# Design review of a minibinder against lasso peptide biosynthesis B2 protein

The target is the lasso peptide biosynthesis B2 protein from Sphingopyxis sp.

Target sequence: MTRIGAWEVGRRRFEASLWLRFGGLSPTVERWRQLRARSVRRLGRGRLAASAGDVSDLARGYADARLYVPARRRCVPDSLAMIYSLWRRGHDAELYFGVRLEPFAAHCWVQSGDLLLSDPLDIVREFTPVFRL

Starting binder sequence: NSEEDEEEMDAIAIQVIFEIGQKERLLKKLGPENDSPLARYLRRNRRQLKEILEIIREYPASDDPDEKREKMLEILEAWRDFRENN

Predicted starting complex, target first:
Amino acid sequence: MTRIGAWEVGRRRFEASLWLRFGGLSPTVERWRQLRARSVRRLGRGRLAASAGDVSDLARGYADARLYVPARRRCVPDSLAMIYSLWRRGHDAELYFGVRLEPFAAHCWVQSGDLLLSDPLDIVREFTPVFRL
Amino acid sequence: NSEEDEEEMDAIAIQVIFEIGQKERLLKKLGPENDSPLARYLRRNRRQLKEILEIIREYPASDDPDEKREKMLEILEAWRDFRENN
């Protein structure tokens, strides 16, 4: 399993930020769906079944590599960068958008099945999902 | 078709979340004691948007196709009414 390095994290984070700034959230979500579909076609569905341990190691690698990227942590672009890095490696992880109404907040995170990859449970449990990709 | 409906619901959810966030930021700058016509307008819009978001949160959890369709139509009508009156 190929590690996620700082160059890749920086690139994916920059691309996500650029799409969000100039395209907005809706076009960026549509683009990421296209990126997922392209990754599935390139890798084939039968090559996805990496173990839960492998995806956790990659997420930890992303977090470690992220320390070397000179950009503020933001849940949306960082989740987009992480999820694309996972899809490129054949993992069928999902990106969630959720909300908390009082006080109002929106949050974005990544998980694989029940395994939380980007955020701890005590944060995620505050939010109700409204869509995923 | 069903796929196009889900994409449309996602797009509406994104817009609603964005609109609430903008209203929250503007109201924070105005302060909680501000009772100007602008502040009252923003609070009313925020309330309407949060009502739409409540229905949106229920939409993906519905197991009944008829209930899901009914919620979708409710969301579309509420979103249209918000846009036309604001």

All structures and binding outcomes here are computed predictions, with no experiment behind them.

Trial 1. The starting binder, which is the first reference, takes aspartate in place of Ile14 on helix 1 and lysine in place of Arg57 on helix 2. Computed binding goes down sharply. In the reference, Ile14 rests against the target's Leu25, Ser26, Val29 and Phe131, while Arg57 lies across the target's Val99, Leu101 and Val130 and hydrogen-bonds to Thr128. The variant cannot be placed reliably. A charge in that largely nonpolar patch around position 14 is a likely cause, though neither mutation is tested alone.

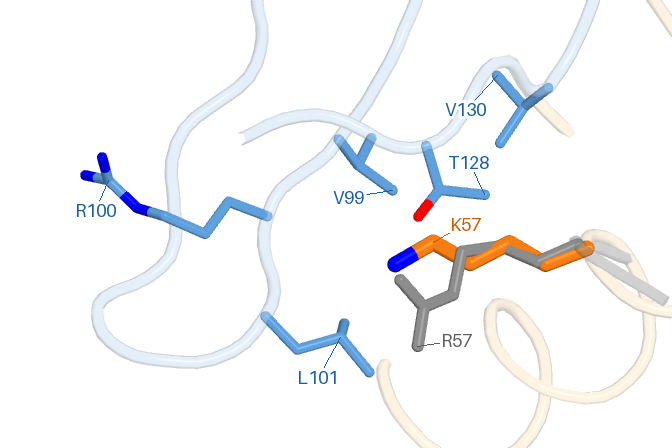
Lysine in place of Arg57, overlaid on the reference pose near target Val99, Leu101, Thr128 and Val130, with the old side chain gray, the new one orange and target residues blue. Throughout, dashed lines are the polar contacts of just the one model drawn; the text goes by what most predictions agree on, which may be fewer bonds.

Trial 2. Tyrosine in place of Ile14, with phenylalanine in place of Arg57, gives a large predicted loss. No dependable binding mode emerges. Tyrosine may be too bulky for the space isoleucine fills, and phenylalanine cannot supply a side-chain hydrogen bond to the target's Thr128.

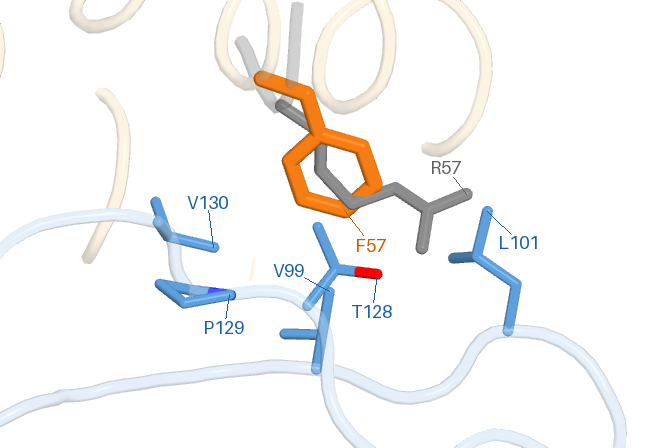
Phenylalanine in place of Arg57, with target Val99, Leu101, Thr128 and Val130.

Trial 3. Lysine in place of Ile20 and isoleucine in place of Lys50 are together predicted to be strongly deleterious. Both original residues touch Phe104 in a target loop, where Lys50 also hydrogen-bonds to the Leu101 backbone and forms a salt bridge with Glu102. The variant's position is uncertain, but an isoleucine side chain could make neither polar link.

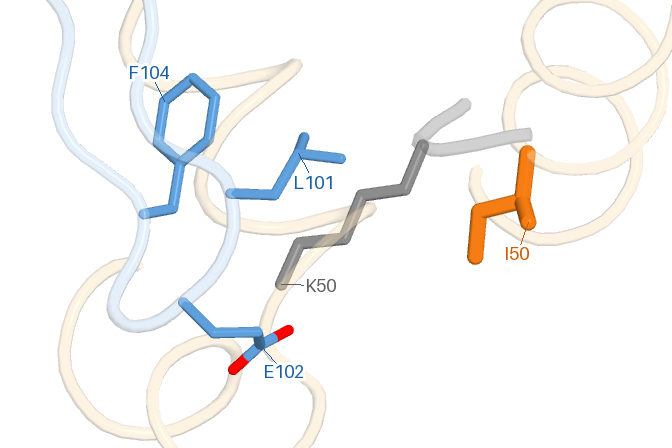
Isoleucine in place of Lys50, overlaid on the reference pose beside target Leu101, Glu102 and Phe104.

Trial 4. Arginine in place of Glu7, early in helix 1, is expected to enhance affinity. The glutamate sits close to the target's Glu30, and arginine turns that like-charge pairing into a salt bridge. Relief of the repulsion plausibly outweighs the new proximity to the target's Arg33 and the loss of packing by Ile14 on target Val29 and by Lys50 on target Phe104. This variant becomes the reference.

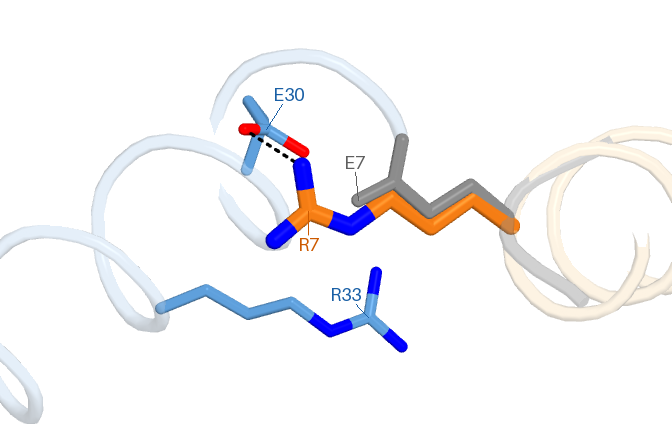
Arginine in place of Glu7, with target Glu30 and Arg33.

Trial 5. With alanine in place of both Arg7 and Gly21, computed binding goes down. Ala7 gives up the salt bridge and hardly reaches the target's Glu30, while position 21 only grazes target Phe104 before and after. On helix 2, Lys50's neighbor Leu53 takes over from Ile56 against target Val130. The shorter reach at position 7 may be responsible, but Ala21 could contribute.

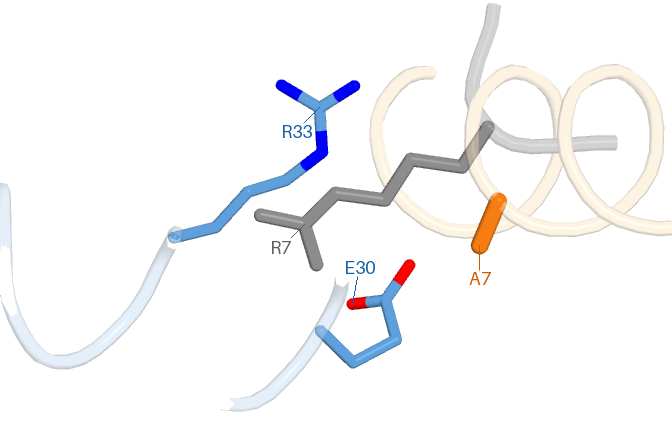
Alanine in place of Arg7, near target Glu30 and Arg33.

Trial 6. Tyrosine in place of Ala13 on helix 1 is expected to reduce affinity greatly. Alanine just brushes the target's Phe131, whereas the ring lies against both Val130 and Phe131. However, the binder's Lys50 loses its hydrogen bond to the target's Leu101 backbone, which suggests that the extra bulk shifts how the binder sits.

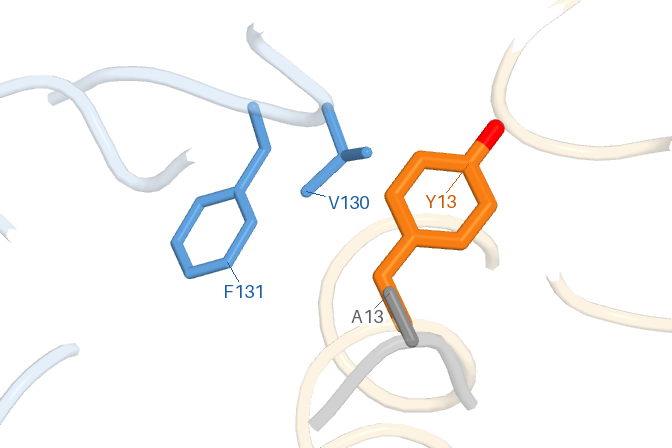
Tyrosine in place of Ala13, with target Val130 and Phe131.

Trial 7. Leucine in place of Arg7 and valine in place of Ile14 bring a large predicted loss. Leu7 leans on the target's Arg33 but cannot pair with Glu30. Val14 keeps isoleucine's target partners, Leu25, Ser26 and Phe131, though it may fill the space less well. The hydrogen bond from Lys50 to the target backbone also disappears. The cost cannot be assigned to either mutation alone.

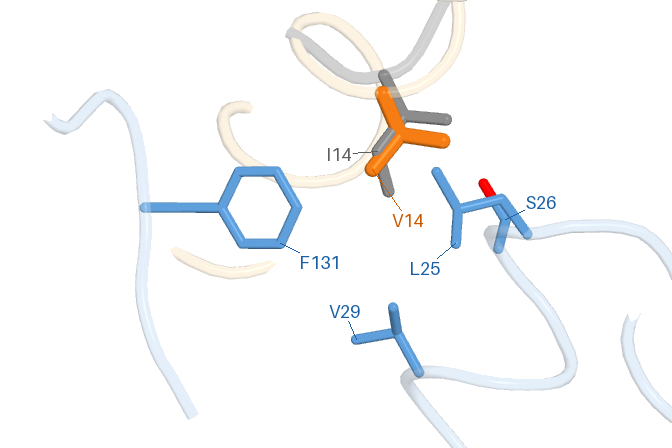
Valine in place of Ile14, among target Leu25, Ser26, Val29 and Phe131.

Trial 8. Helix 2 takes glycine in place of Arg57 and valine in place of Pro60, and computed binding goes up sharply. Glycine gives up arginine's broad packing and its hydrogen bond to target Thr128. Val60 settles on the target's Pro129 and Val130, where proline only skims Val130. The binder's Ala13 and Leu53 now reach Val130 too, and Lys50 regains target Phe104 as Glu24 slips from it. Removing a long side chain may let both helices fit closer to this target strand, although the two mutations share the credit. Both carry forward into the new reference.

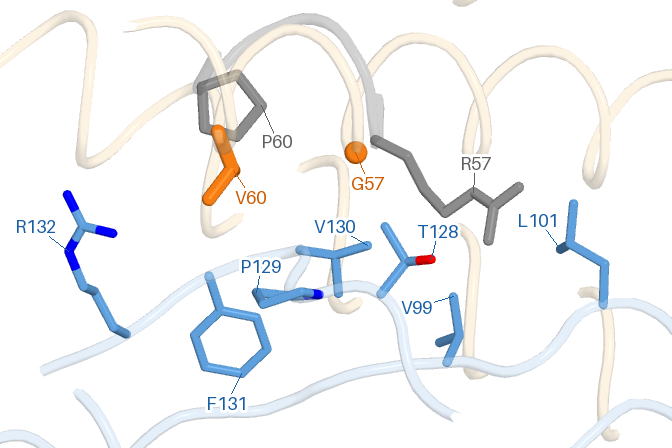
Glycine in place of Arg57 and valine in place of Pro60, with target Val99, Leu101 and Thr128 through Arg132.

Trial 9. Threonine in place of Ile20 on helix 1 is predicted to be deleterious. Either residue contacts the target's Phe104, but the smaller, more polar threonine probably covers the ring less well. Elsewhere, the binder's Ala13 and Leu53 lose target Val130, while Ile17 gains it and Glu24 returns to Phe104.

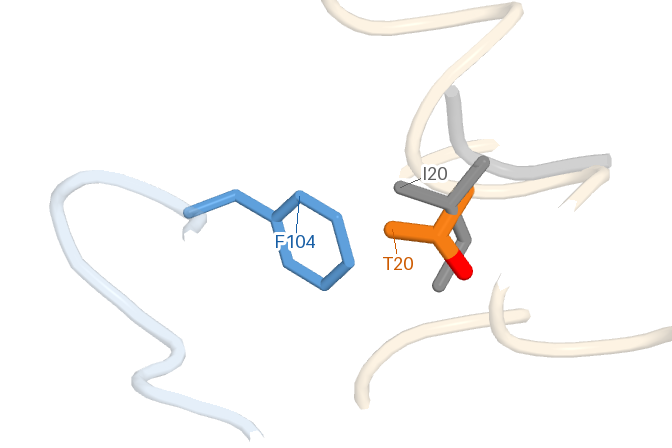
Threonine in place of Ile20, beside target Phe104.

Trial 10. Aspartate in place of Ile14, paired with tyrosine in place of Ile56, sends computed binding far down. The reference uses Ile14 against the target's Leu25, Ser26 and Phe131, and Ile56 against its Val130. The variant yields no trustworthy complex. Burying a charge at position 14 is again a plausible penalty, and the larger ring may add to it.

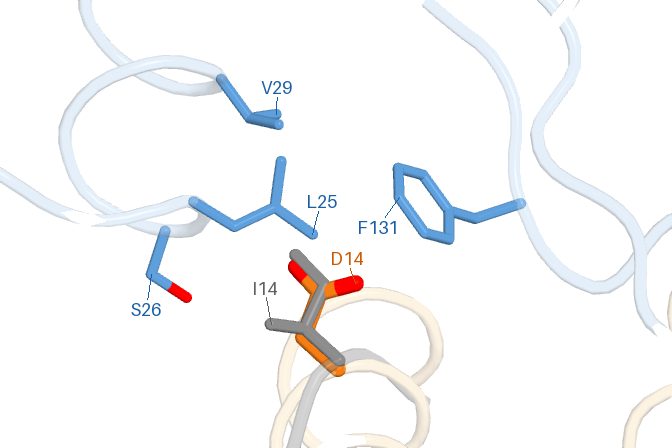
Aspartate in place of Ile14, overlaid on the reference pose among target Leu25, Ser26, Val29 and Phe131.

Trial 11. Glutamine in place of Ile14 and tyrosine in place of Glu24 are expected to reduce affinity severely. The model finds no convincing placement. Since Glu24 has only glancing contact with target Phe104 in this reference, suspicion falls more on the polar amide at position 14, though the tyrosine is not ruled out.

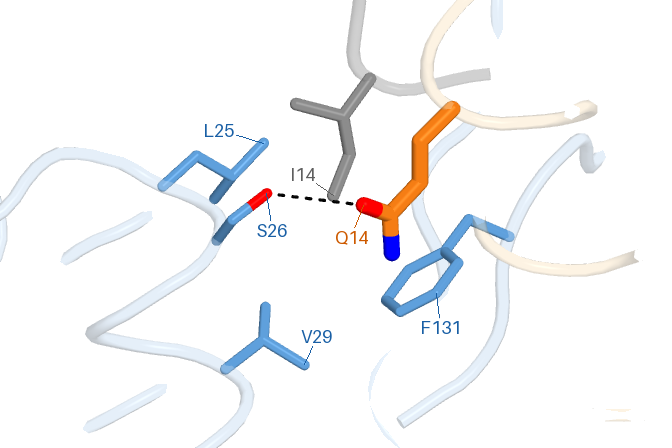
Glutamine in place of Ile14, with target Leu25, Ser26, Val29 and Phe131.

Trial 12. Glutamine in place of Phe18 is predicted to be neutral. The phenylalanine has no consistent target contact, and glutamine only brushes the target's Leu25, so this helix 1 position appears peripheral. Ile14 recovers contact with target Val29, but the reference stays unchanged.

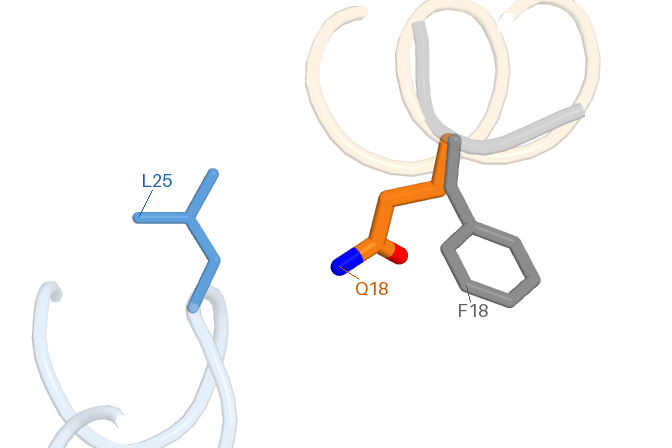
Glutamine in place of Phe18, near target Leu25.

Trial 13. With leucine in place of Lys50 and phenylalanine in place of Leu53, the predicted loss is large. In the reference, Lys50 holds the target loop and Leu53 nestles among the target's Val99, Leu101, Phe104 and Val130. The variant's contacts cannot be read with confidence. Leucine lacks lysine's charged tip, and phenylalanine may crowd a site that is already filled.

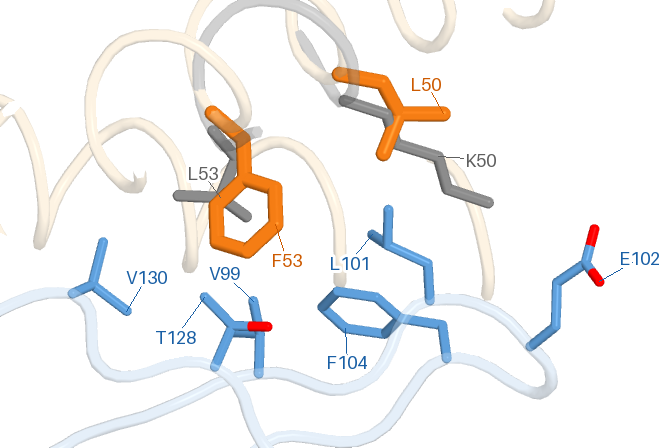
Leucine in place of Lys50 and phenylalanine in place of Leu53, with target Val99, Leu101, Glu102, Phe104 and Val130.

Trial 14. Methionine in place of Glu24 accompanies isoleucine in place of Lys50, and computed binding drops steeply. Again no reliable complex is modelled. Every nonpolar replacement for Lys50 has fared this way, suggesting that its links to the target's Glu102 and Leu101 backbone matter, although each comes with a second mutation.

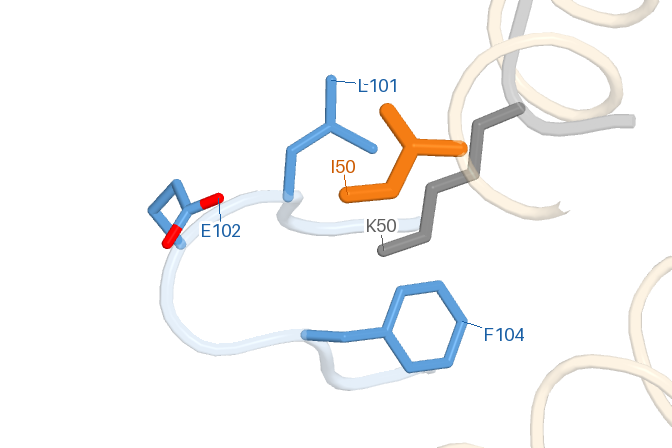
Isoleucine in place of Lys50, beside target Leu101, Glu102 and Phe104.

Trial 15. Serine in place of Asp10 and leucine in place of Val16, both on helix 1, give a predicted gain. Ser10 exchanges a salt bridge with the target's Arg33 for a hydrogen bond and stays against Phe131. Position 16 makes no lasting target contact either way, so any effect is probably indirect, perhaps through leucine's greater preference for helices. The binder's Ala13, Ile14 and Ile17 pick up target Phe131, Val29 and Phe104 respectively, while Leu53 leaves target Leu101. Helix 1 may therefore sit more snugly. Both mutations join the reference.

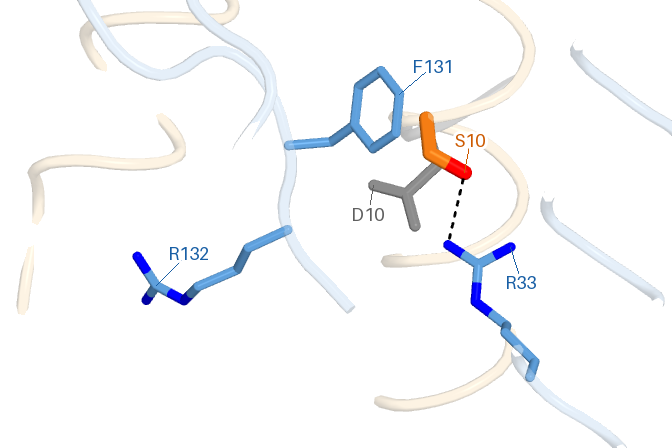
Serine in place of Asp10, with target Arg33, Phe131 and Arg132.

Trial 16. Isoleucine in place of Ala13 lowers computed binding. It meets the same target residues as alanine, Val130 and Phe131, while the binder's Leu53 trades target Val130 for Leu101. Together with the tyrosine result, this suggests that there is room here for only a small side chain.

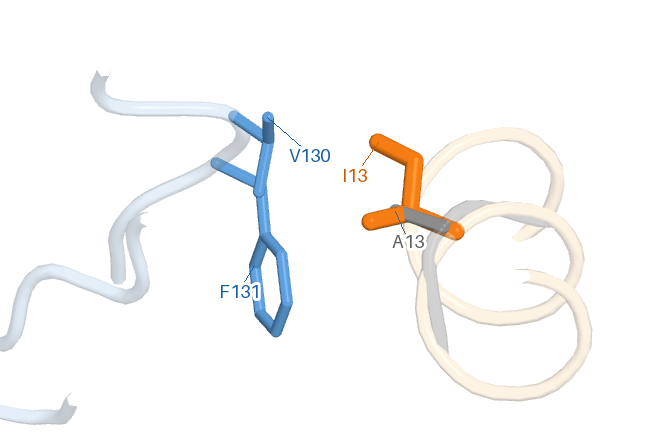
Isoleucine in place of Ala13, beside target Val130 and Phe131.

Trial 17. Lysine in place of Ser10 and isoleucine in place of Leu53 are predicted to be highly deleterious. Lys10 gains a hydrogen bond to the target's Arg132 backbone, but puts a positive charge beside Arg33, serine's former partner. Ile53 keeps target Val99 and Val130 but misses Phe104, as does the binder's Ile17. Repulsion and poorer coverage of that ring could both contribute.

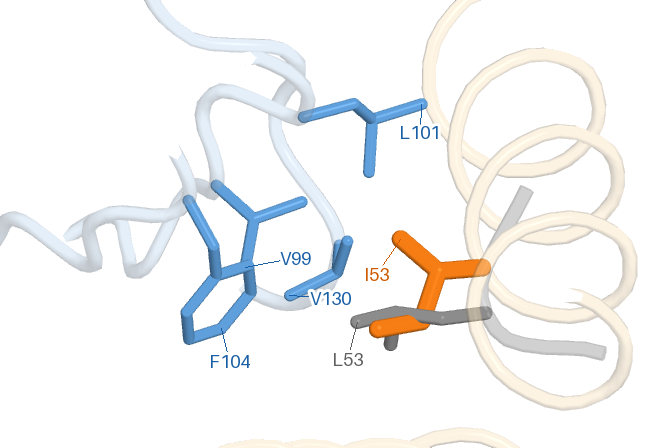
Isoleucine in place of Leu53, among target Val99, Leu101, Phe104 and Val130.

Trial 18. Valine in place of Glu24 is expected to reduce affinity. In the current reference, this helix 1 glutamate lies against the target's Phe104, whereas valine has no sustained target contact. The shorter, branched side chain probably cannot reach the ring.

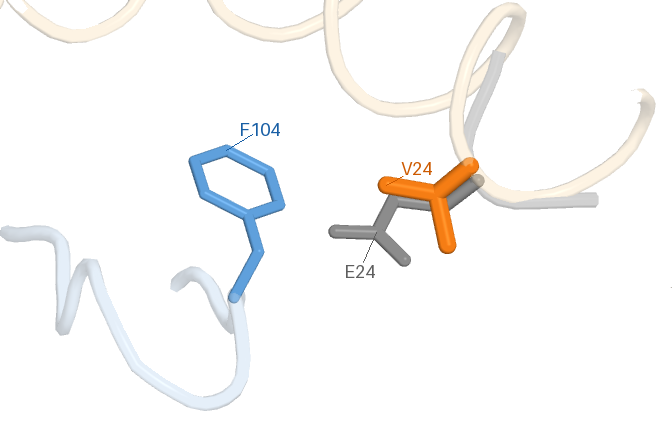
Valine in place of Glu24, near target Phe104.

Trial 19. Tyrosine in place of Arg7 leaves computed binding about level. Tyrosine keeps the packing against the target's Arg33 and drops both the salt bridge to Glu30 and the like-charge approach to Arg33, effects that may cancel. The earlier predicted gain here may thus owe more to removing glutamate than to forming a salt bridge. The reference keeps Arg7.

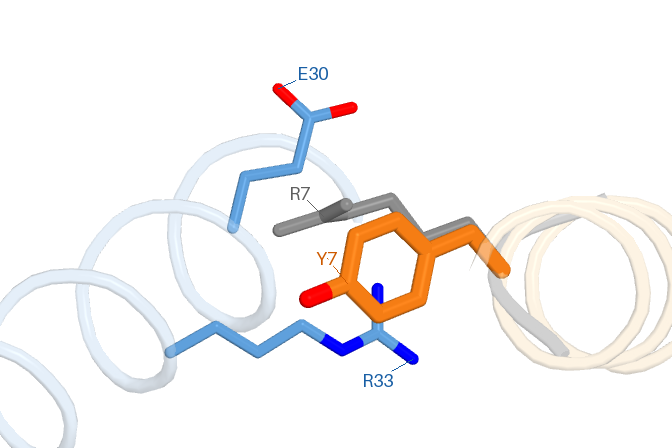
Tyrosine in place of Arg7, with target Glu30 and Arg33.

The best design overall comes from trial 15. It carries arginine in place of Glu7, serine in place of Asp10, leucine in place of Val16, glycine in place of Arg57 and valine in place of Pro60. Its predicted gain over the start is large, and its interface is modelled with confidence.

Final binder sequence: NSEEDEREMSAIAIQLIFEIGQKERLLKKLGPENDSPLARYLRRNRRQLKEILEIIGEYVASDDPDEKREKMLEILEAWRDFRENN

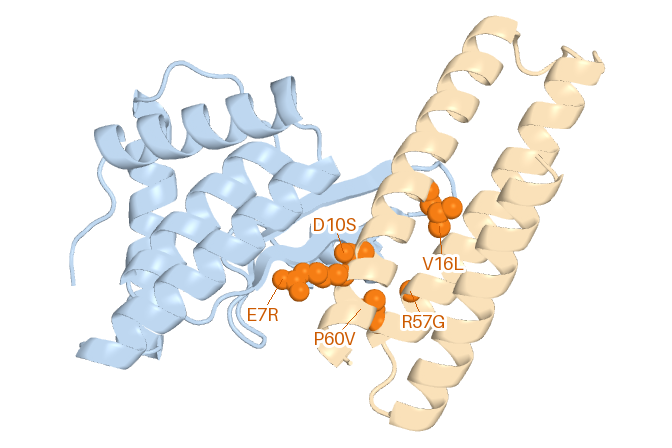
The final complex, with the target pale blue, the binder pale orange and side chains that differ from the start as orange spheres.

The predictions favor a binder that lays closely fitted aliphatic side chains over the target's nonpolar surface. On helix 1, Ile14 covers target Leu25, Val29 and Phe131, Ile17 spans target Val99 and Phe104, and a small Ala13 fits against target Val130 and Phe131. Phe104 also appears to want a nonpolar partner at binder position 20 and a long one at 24. On helix 2, Leu53, Ile56 and Val60 gather around target Val130, and the largest predicted gain comes from Gly57 and Val60 together.

Among the polar contacts, the predictions favor Lys50 against the target's Glu102 and Leu101 backbone, arginine or tyrosine at position 7 near target Glu30 and Arg33, and Ser10, tested only alongside Leu16, next to Arg33. They disfavor glutamate at binder position 7, bulk at 13, threonine at 20 and valine at 24. On the less certain evidence of paired mutations, they also argue against replacing Ile14 or Leu53, making position 50 nonpolar, or putting lysine at 10.